The target was the ATP synthase epsilon chain.

Target sequence: MARTPFQVEILSPEGEVFNDEVEMLSTRTAVGSIGVLANHQPLLALLEPAELRLYRSESDVLTFAQGEGYLQMSGNHALVLVDEVYERDQIDVGDLRERLRKVEERLSSAEDDSEEQRTAQREQRRFEAFIKMAEGPSGS

Starting minibinder sequence: DEEEEEEEEAELEVLKAALEGLAEKIAEQYGPEIVENLRRMFERFERHYGNDLEARIRFYKRQIRFLRRQLQ

Predicted structure:
């Protein structure tokens, strides 16, 4: 028997990435992994760079690499607001490795305790996580 | 158009004030750390939009609507 669907939107600064019904959303928040079903209690949670899975059915699963952001859930509508997101199969590892190299250069010249240093560290963590996800599931 | 920009800037100021009121309530219900990180994320979106005041206005209106749903 199919689960009750609910609406999920994924939004990044570049625009809407997903807007459709799913049966379940799973991802990782700052306090741990979470699974969201229809009629979930209102939820506002911080997201870390991680894998986000949308289950349209038991056999139809979309997998995204998500950056930092927020998950909001209420009224059977989830909004995922993130700074960067890709479908897993669309990750360009070469591009991410080049961006990572540039961030490491910025870190080497950034002033300690500066806003530039903190921003570069967040970007470094995001790019490393995305690369790991793109290369990963063969290892598990 | 200076007049249209002034109207959009004034509208943006109103939306930011409304968000400040929501942030206080969100901090009471969910803790202040969430608000600090929401502000950082909103700044990230604003930098992406740049001088596109209409996009910034649409973004704030949407976020205010969603955040109000969290306050029940």
């Amino acid at each position: 028997m199919a689960r009750t669907p609910f609406q999920v939107e994924i939004l990044s600064p570049e625009g809407e990435v997903f807007n459709d019904e799913v049966e379940m959303l799973s991802t990782r928040t700052a306090v741990g992994s979470i699974g969201v079903l229809a009629n979930h209690q209102p939820l506002l949670a911080l997201l870390e760079p991680a894998e986000l899975r949308l289950y349209r059915s038991e056999s139809d699963v979309l997998t995204f690499a998500q950056g930092e952001g927020y998950l909001q859930m209420s009224g059977n509508h989830a909004l995922v607001l993130v700074d960067e997101v890709y479908e897993r199969d669309q990750i360009d590892v070469g591009d991410l490795r080049e961006r990572l190299r540039k961030v490491e250069e910025r870190l080497s010249s950034a002033e300690d305790d500066s806003e530039e240093q903190r921003t570069a560290q967040r970007e470094q963590r995001r790019f490393e996580a995305f690369i790991k996800m793109a290369e990963g599931p063969s290892g598990s | 158009d200076e007049e249209e920009e002034e109207e959009e800037e004034a509208e943006l100021e109103v939306l930011k004030a409304a968000l400040e009121g929501l942030a206080e309530k969100i901090a009471e219900q969910y803790g202040p750390e969430i608000v600090e990180n929401l502000r950082r994320m909103f700044e990230r979106f604003e930098r992406h939009y740049g001088n596109d005041l209409e996009a910034r206005i649409r973004f704030y209106k949407r976020q205010i609507r969603f955040l109000r749903r969290q306050l029940q």

All structures and binding effects described here were predicted by computation, not measured.

The first mutant was I34V + F66I + L67T + R69Y. The binder's I34, in helix 2, lay against target L44. In helix 3, F66 covered target H77 and L79, L67 grazed target L44 and Q72, and R69 grazed target S74 and H77. With these edits made, the binder was predicted to bind worse than its parent, the starting design. No reliable pose emerged, but shrinking the nonpolar side chains may have left the target's strands less well covered.

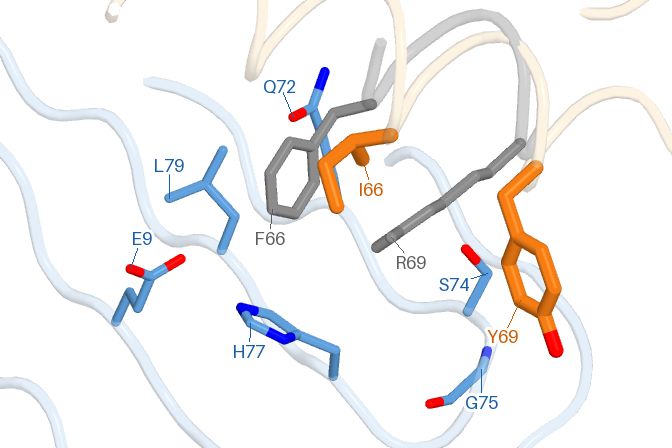
F66I and R69Y near target Q72, S74, H77 and L79, with old side chains in gray, new ones in orange and target residues in blue. Here and below, any dashes link polar atoms that lie close in one sampled model; the text follows the consensus of the predictions, so the two can differ.

R40L + F45N + H48L + R69N replaced R69 again, along with three helix 2 residues. R40 formed a salt bridge with target E68, F45 rested on target L11, S12, P13 and L81, and H48 hydrogen-bonded to the backbone of target P13. The mutant showed far poorer predicted binding and could not be placed with confidence. Asparagine was probably too small and polar for the patch under F45, and neither leucine could preserve a polar interaction.

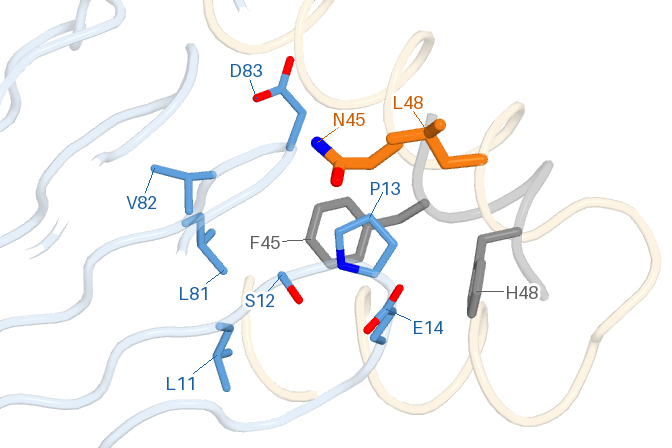
F45N and H48L near target L11, P13, E14 and L81.

In I26F + E33A + L38F + R69N, the binder's I26, in helix 1, had touched target L44, and L38, in helix 2, target Y70. E33 had no steady partner and R69 only marginal ones. Relative to the parent, these edits weakened the predicted association. The pose was uncertain, though the phenylalanines may have crowded sites already filled by aliphatic side chains.

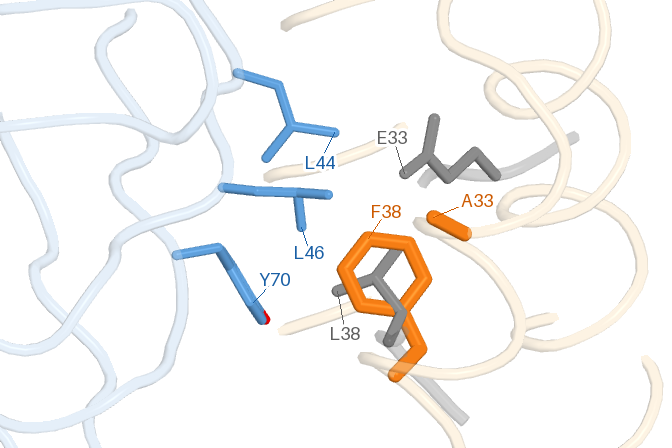
L38F and E33A near target L44, L46 and Y70.

F45L + L67F removed the binder's ring beside target L11, P13 and L81, and added one where L67 had brushed target L44 and Q72. With this exchange, the binder was expected to bind worse. No dependable complex was obtained. Leucine kept position 45 nonpolar but may have lacked the ring's reach.

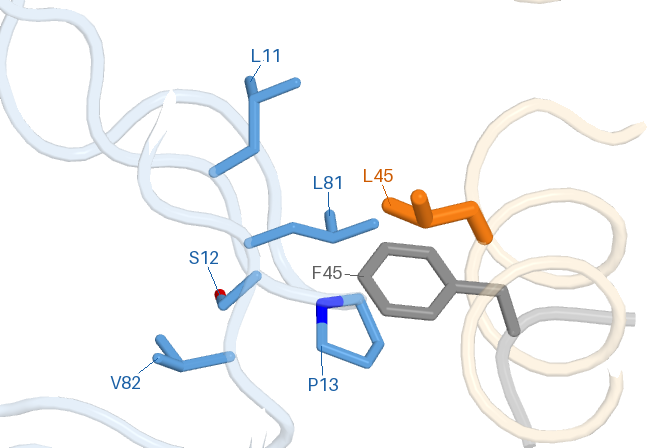
F45L near target L11, S12, P13 and L81.

R40L + M41W + F59Y + L67Y altered the binder's salt bridge to target E68 and its M41, which lay among target E68, Y70, L81 and D83. F59 had touched target L81, while L67 had been peripheral. The mutant showed poorer predicted binding, with no settled pose. Loss of the charge pair or the bulk of tryptophan could have been responsible.

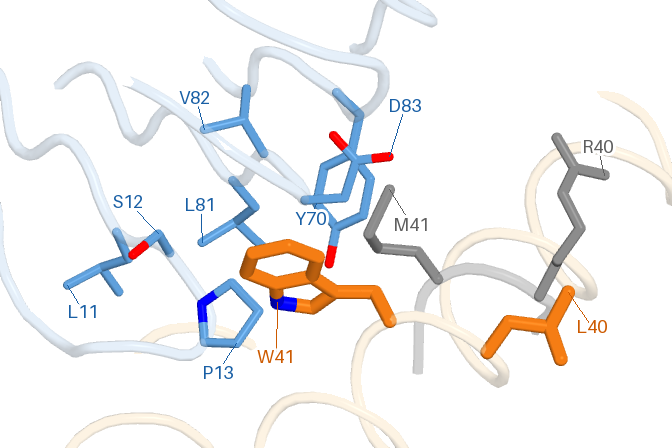
M41W and R40L near target P13, Y70, L81 and D83.

M41R + R69S put a charge in place of the binder's methionine against target Y70 and L81, and shortened the arginine near target S74. Relative to the parent, the pair greatly weakened the modelled association, and the pose was unreliable. Despite nearby target E68 and D83, arginine may have been costly to bury on this partly nonpolar surface.

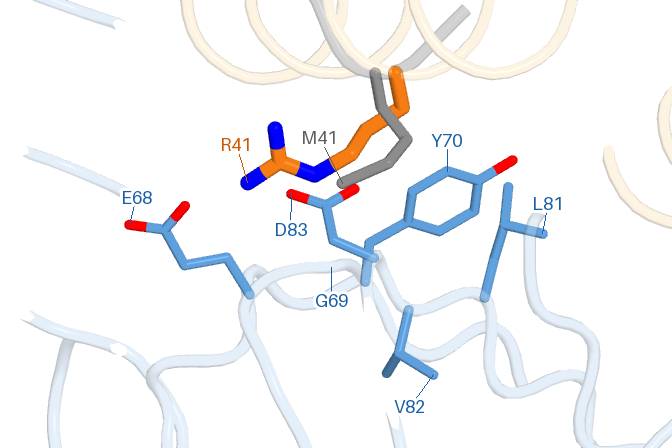
M41R near target E68, Y70, L81 and D83.

R44M + F45V + F66E + L67Y changed the binder's R44, which paired with target D83 but lay near the like charge of target R126. It also replaced the rings against target P13 and L79, and the marginal L67. With these edits, the binder was predicted to bind far worse. No trustworthy pose resulted; giving up a salt bridge and both rings probably outweighed any relief from repulsion.

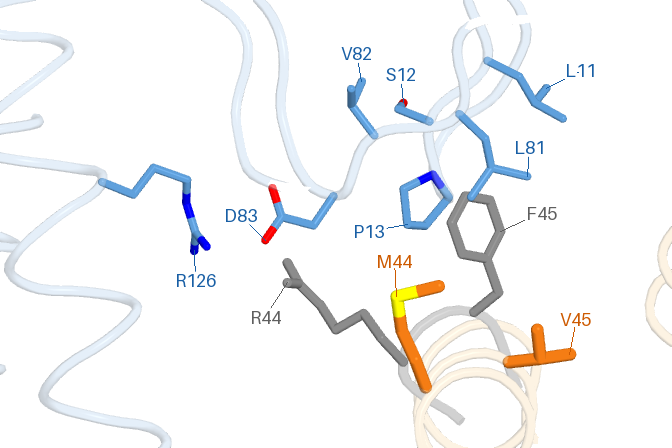
R44M and F45V, overlaid on the parent's pose, near target P13, L81, D83 and R126.

In Y30L + N37I + H48F + F66Y, the binder's Y30 had touched target L44, and F66 target H77 and L79. N37 and H48 had hydrogen bonds involving target Y70 and P13, respectively. The mutant showed poorer computed binding. Its placement was doubtful, so the cause was unclear, although the new side chains at 37 and 48 could not form hydrogen bonds.

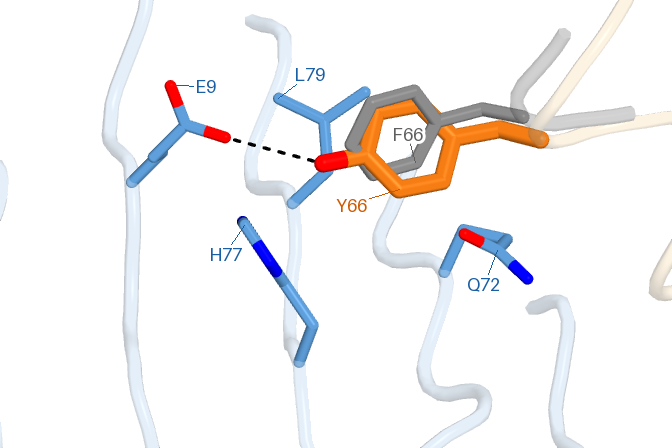
F66Y near target E9, Q72, H77 and L79.

H48K + R62K introduced two lysines. The binder's H48 had lain against target P13 and E14, bonding to the P13 backbone, and R62 had paired with target E9. Relative to the parent, the edits strengthened the predicted association. K48 formed a salt bridge with target E14, while K62 kept the bridge to E9 and also touched target L79. The binder's E33 and I34 gained contact with target L46, though its R44 lost the salt bridge to target D83. Lysine's flexible, positive side chain plausibly suited these acidic sites, but neither edit was tested alone. This mutant became the parent.

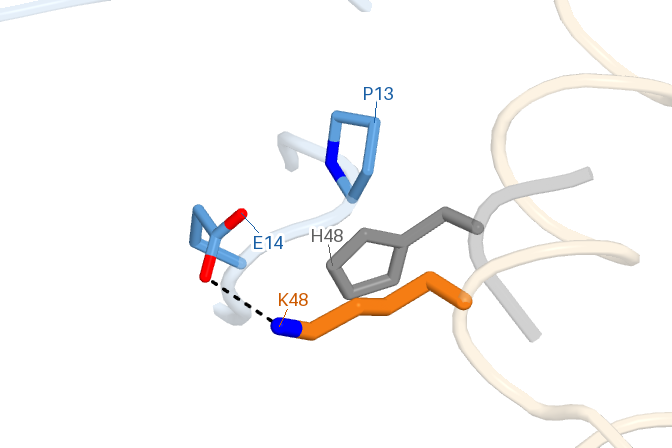
H48K beside target P13 and E14.

I34A + N37F + F45A + R69L was built on that parent, in which I34 touched target L44 and L46, N37 touched target L46, and R69 touched target S74. F45 still covered the patch around target P13. With these edits, the binder was expected to bind far worse. No convincing pose was found, and the two alanines probably stripped away too much nonpolar contact.

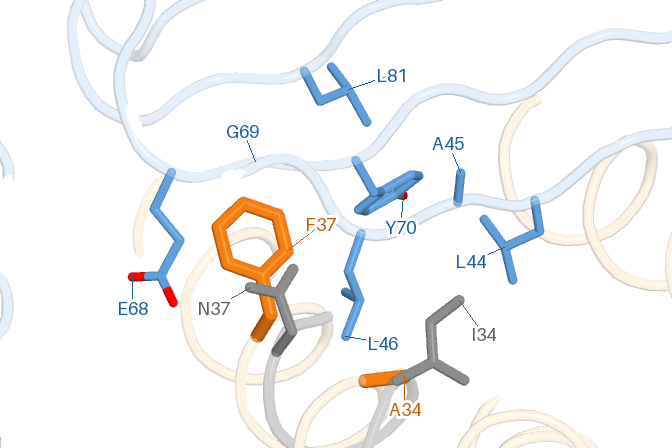
N37F and I34A near target L44, L46, E68 and Y70.

M41N + R44W + F45V + K62N replaced the binder's M41 and F45, both touching target L81. It also removed R44, now hydrogen-bonded to the backbone of target D83, and K62, the partner of target E9. The mutant showed far poorer predicted binding and an uncertain pose. The likely cost was thinner packing at the center together with lost polar interactions.

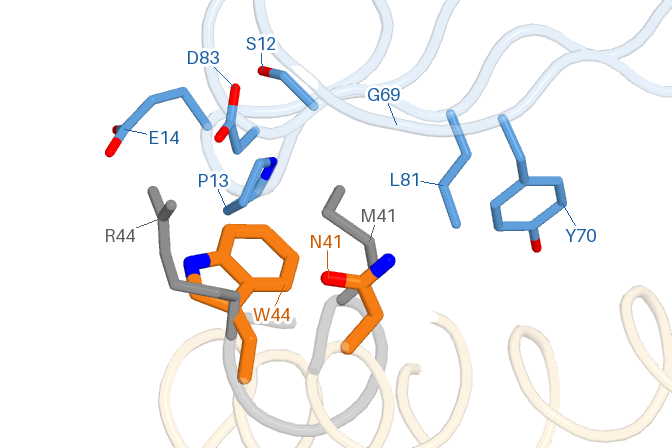
R44W and M41N, overlaid on the parent's pose, near target P13, Y70, L81 and D83.

In E33D + F45L + K62R + R69Y, the binder's E33 had touched target L46, F45 target L11 to P13 and L81, K62 target E9 and L79, and R69 target S74. Relative to the parent, the edits greatly weakened the predicted association. L45 reached only L81, and D33 scarcely met L46. R62 kept the E9 bridge, and Y69 stayed on S74. The binder's K48 lost its bridge to target E14, and F66 left target H77 and L79. A few new contacts apparently failed to offset this widespread loosening.

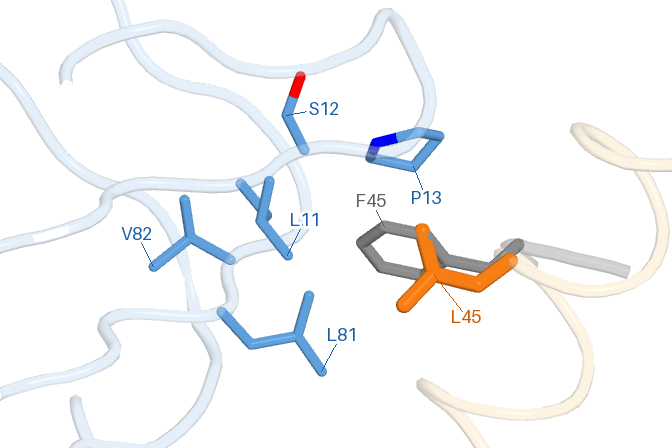
F45L beside target L11, S12, P13 and L81.

F45G + F59I + Q63V + R69L removed both binder rings touching target L81, the hydrogen bond from Q63 to target Y70, and the arginine on target S74. With these edits, the binder was predicted to bind far worse. The pose shifted: G45 and V63 had no steady partners, I59 and L69 made only glancing contacts, and the binder's I26 and I34 left target L44. The lost rings may have helped hold the helices in register.

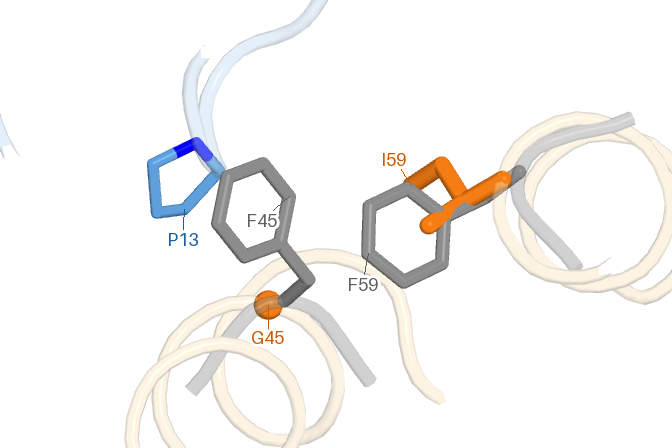
F45G and F59I near target P13, with the old binder overlaid on the new pose.

N37F + R69L changed the binder's contacts with target L46 and S74, respectively. The mutant showed poorer predicted binding. F37 spread across target L46, E68, G69 and Y70, and L69 stayed on S74, but the binder's E33 lost target L46 and its K48 no longer lay against target E14. These contacts did not clearly explain the decline or assign it to either edit.

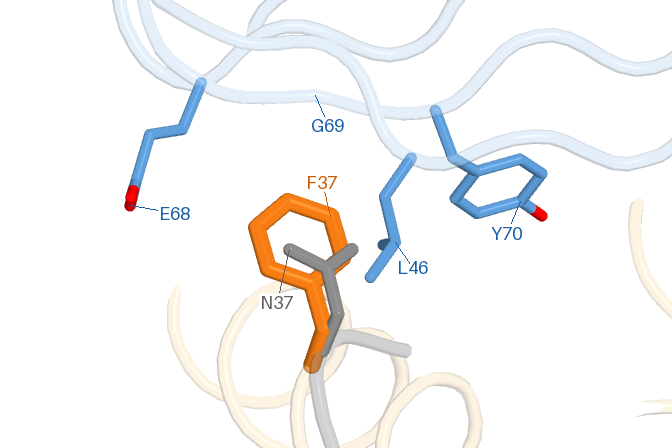
N37F beside target L46, E68, G69 and Y70.

E33F + F42L + R44H + F45M lay entirely in helix 2. The binder's E33 had touched target L46, F42 target Y70 and L81, R44 target P13 and D83, and F45 the patch around P13. Relative to the parent, the edits sharply weakened the computed association, leaving no credible pose. Replacing both rings near L81 may have undermined the helix's packing.

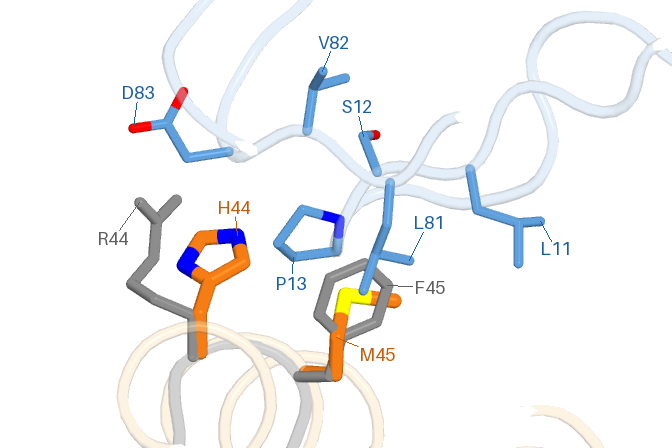
F45M and R44H, overlaid on the parent's pose, near target L11, P13, L81 and D83.

In N37F + M41F + Y49H + Q70I, the binder's N37 had touched target L46, and M41 target G69 and L81 to D83. Y49, in a loop, had no steady partner, while Q70, in helix 3, touched target L44 and hydrogen-bonded to the backbone of target L43. With these edits, the binder was predicted to bind far better.

F37 covered target L46, E68, G69, Y70 and L81, and F41 reached target L11, S12, P13, L81 and V82. H49 hydrogen-bonded to the backbone of target P13 and E14, and I70 lay against target P42, L43 and Q72. The binder's F42 lost its contacts with target Y70 and L81. The new rings, a helical turn apart, probably formed a continuous cover over the nonpolar face, with histidine securing its edge. No edit could be credited alone, especially as N37F had also appeared in poorer mutants. All four were carried into the new parent.

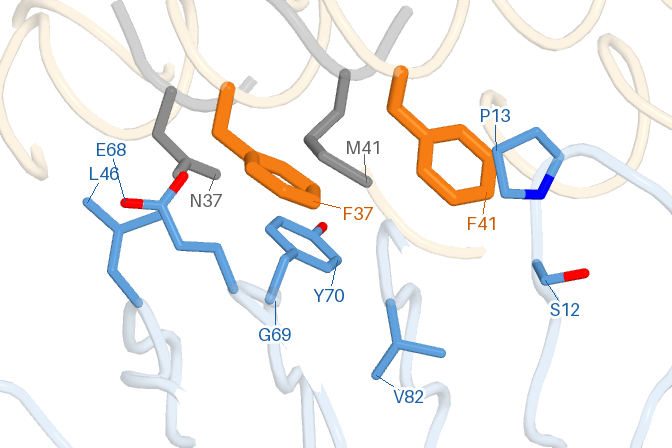
M41F and N37F beside target P13, L46, Y70 and V82.

L38V + F41G + R44Y + H49S altered the binder's leucine on target Y70, its ring over target L11 and L81, and its hydrogen bonds to the target backbone at D83, P13 and E14. The mutant showed far poorer predicted binding and could not be positioned reliably. Glycine probably left a central cavity and may also have destabilized helix 2.

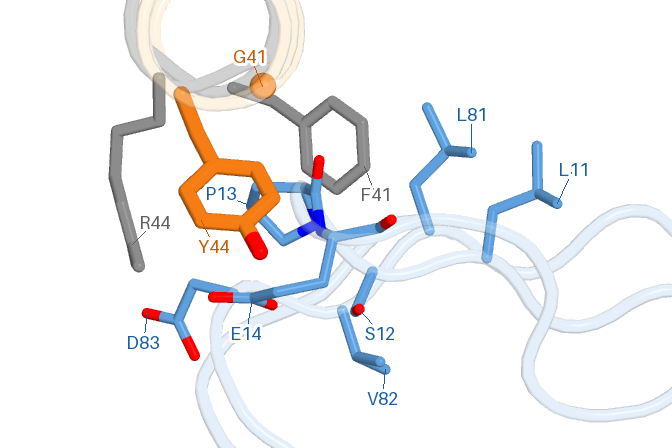
R44Y and F41G, overlaid on the parent's pose, near target L11, P13, L81 and D83.

I34A + R56V shortened the binder's I34, which now spanned target L44, A45, L46 and Y70, and replaced R56, a helix 3 residue without steady target contact. Relative to the parent, the pair weakened the predicted association. A34 retained only L46, and the binder's I70 lost target P42, despite some gains elsewhere in helix 3. Since V56 also stayed clear of the target, lost packing at 34 was the likelier cause.

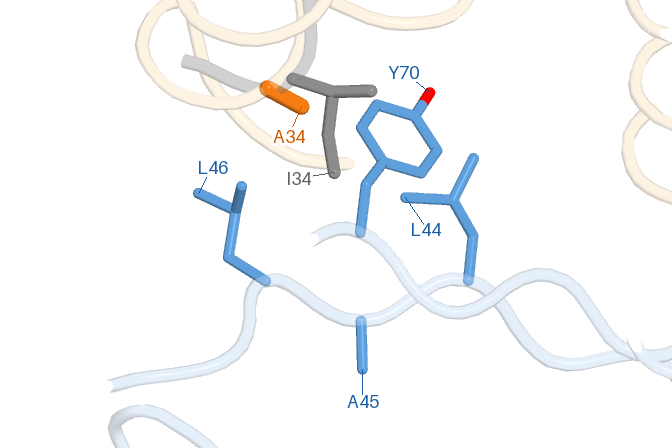
I34A beside target L44, A45, L46 and Y70.

In E33I + L38V + Q63K + R69K, the binder's L38 had rested on target Y70, and R69 on target S74. E33 had skimmed target L46, and Q63 target L11, L79 and L81. With these edits, the binder was expected to bind far worse. The pose was unresolved, but lysine at 63 may have forced a charge against the leucines, and valine may have fallen short of Y70.

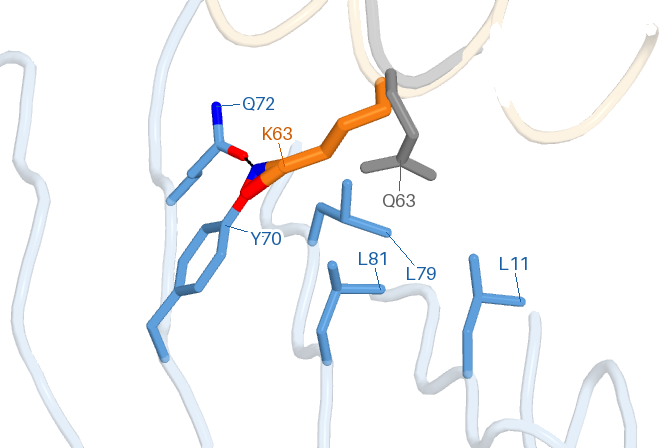
Q63K near target L11, Y70, L79 and L81.

The best design overall carried N37F + M41F + H48K + Y49H + R62K + Q70I. It had a confidently modelled interface and was predicted to bind far better than the starting design.

Final sequence: DEEEEEEEEAELEVLKAALEGLAEKIAEQYGPEIVEFLRRFFERFERKHGNDLEARIRFYKKQIRFLRRILQ

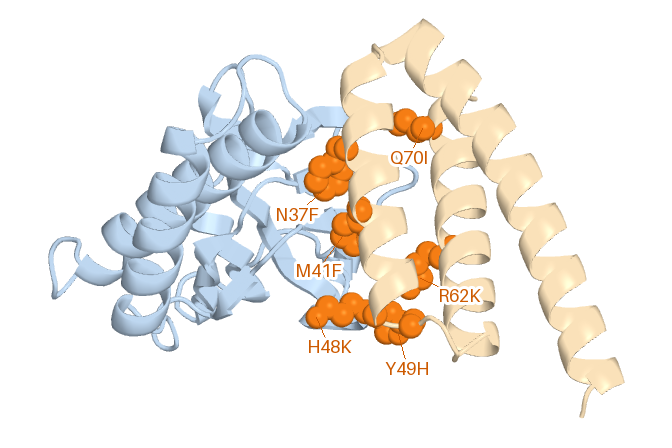
The final complex, with the target in pale blue, the binder in pale orange and side chains that differ from the start as orange spheres.

The predictions favored a binder that covered the target's nonpolar strands, around L11, L44, L46, Y70 and L81, with large hydrophobic side chains. Helix 2 carried most of this interface through phenylalanines at binder positions 37, 41 and 45, isoleucine at 34 and leucine at 38. The binder's I26 and Y30 extended the cover over target L44, and its F59, F66 and I70 added contact from helix 3. Around this core, the favored design placed positive side chains at 40, 48 and 62, opposite target E68, E14 and E9, and hydrogen-bonding side chains at 44 and 49, facing the target backbone.

The predictions disfavored mutants that shrank 34 or 45, put a tiny, polar or charged residue or tryptophan at 41, brought a charge to 63, or removed the polar partners at the rim. Every mutant that replaced the binder's R69 also fared worse. Because edits always came in groups, these preferences were better supported as a pattern than as rules for single positions.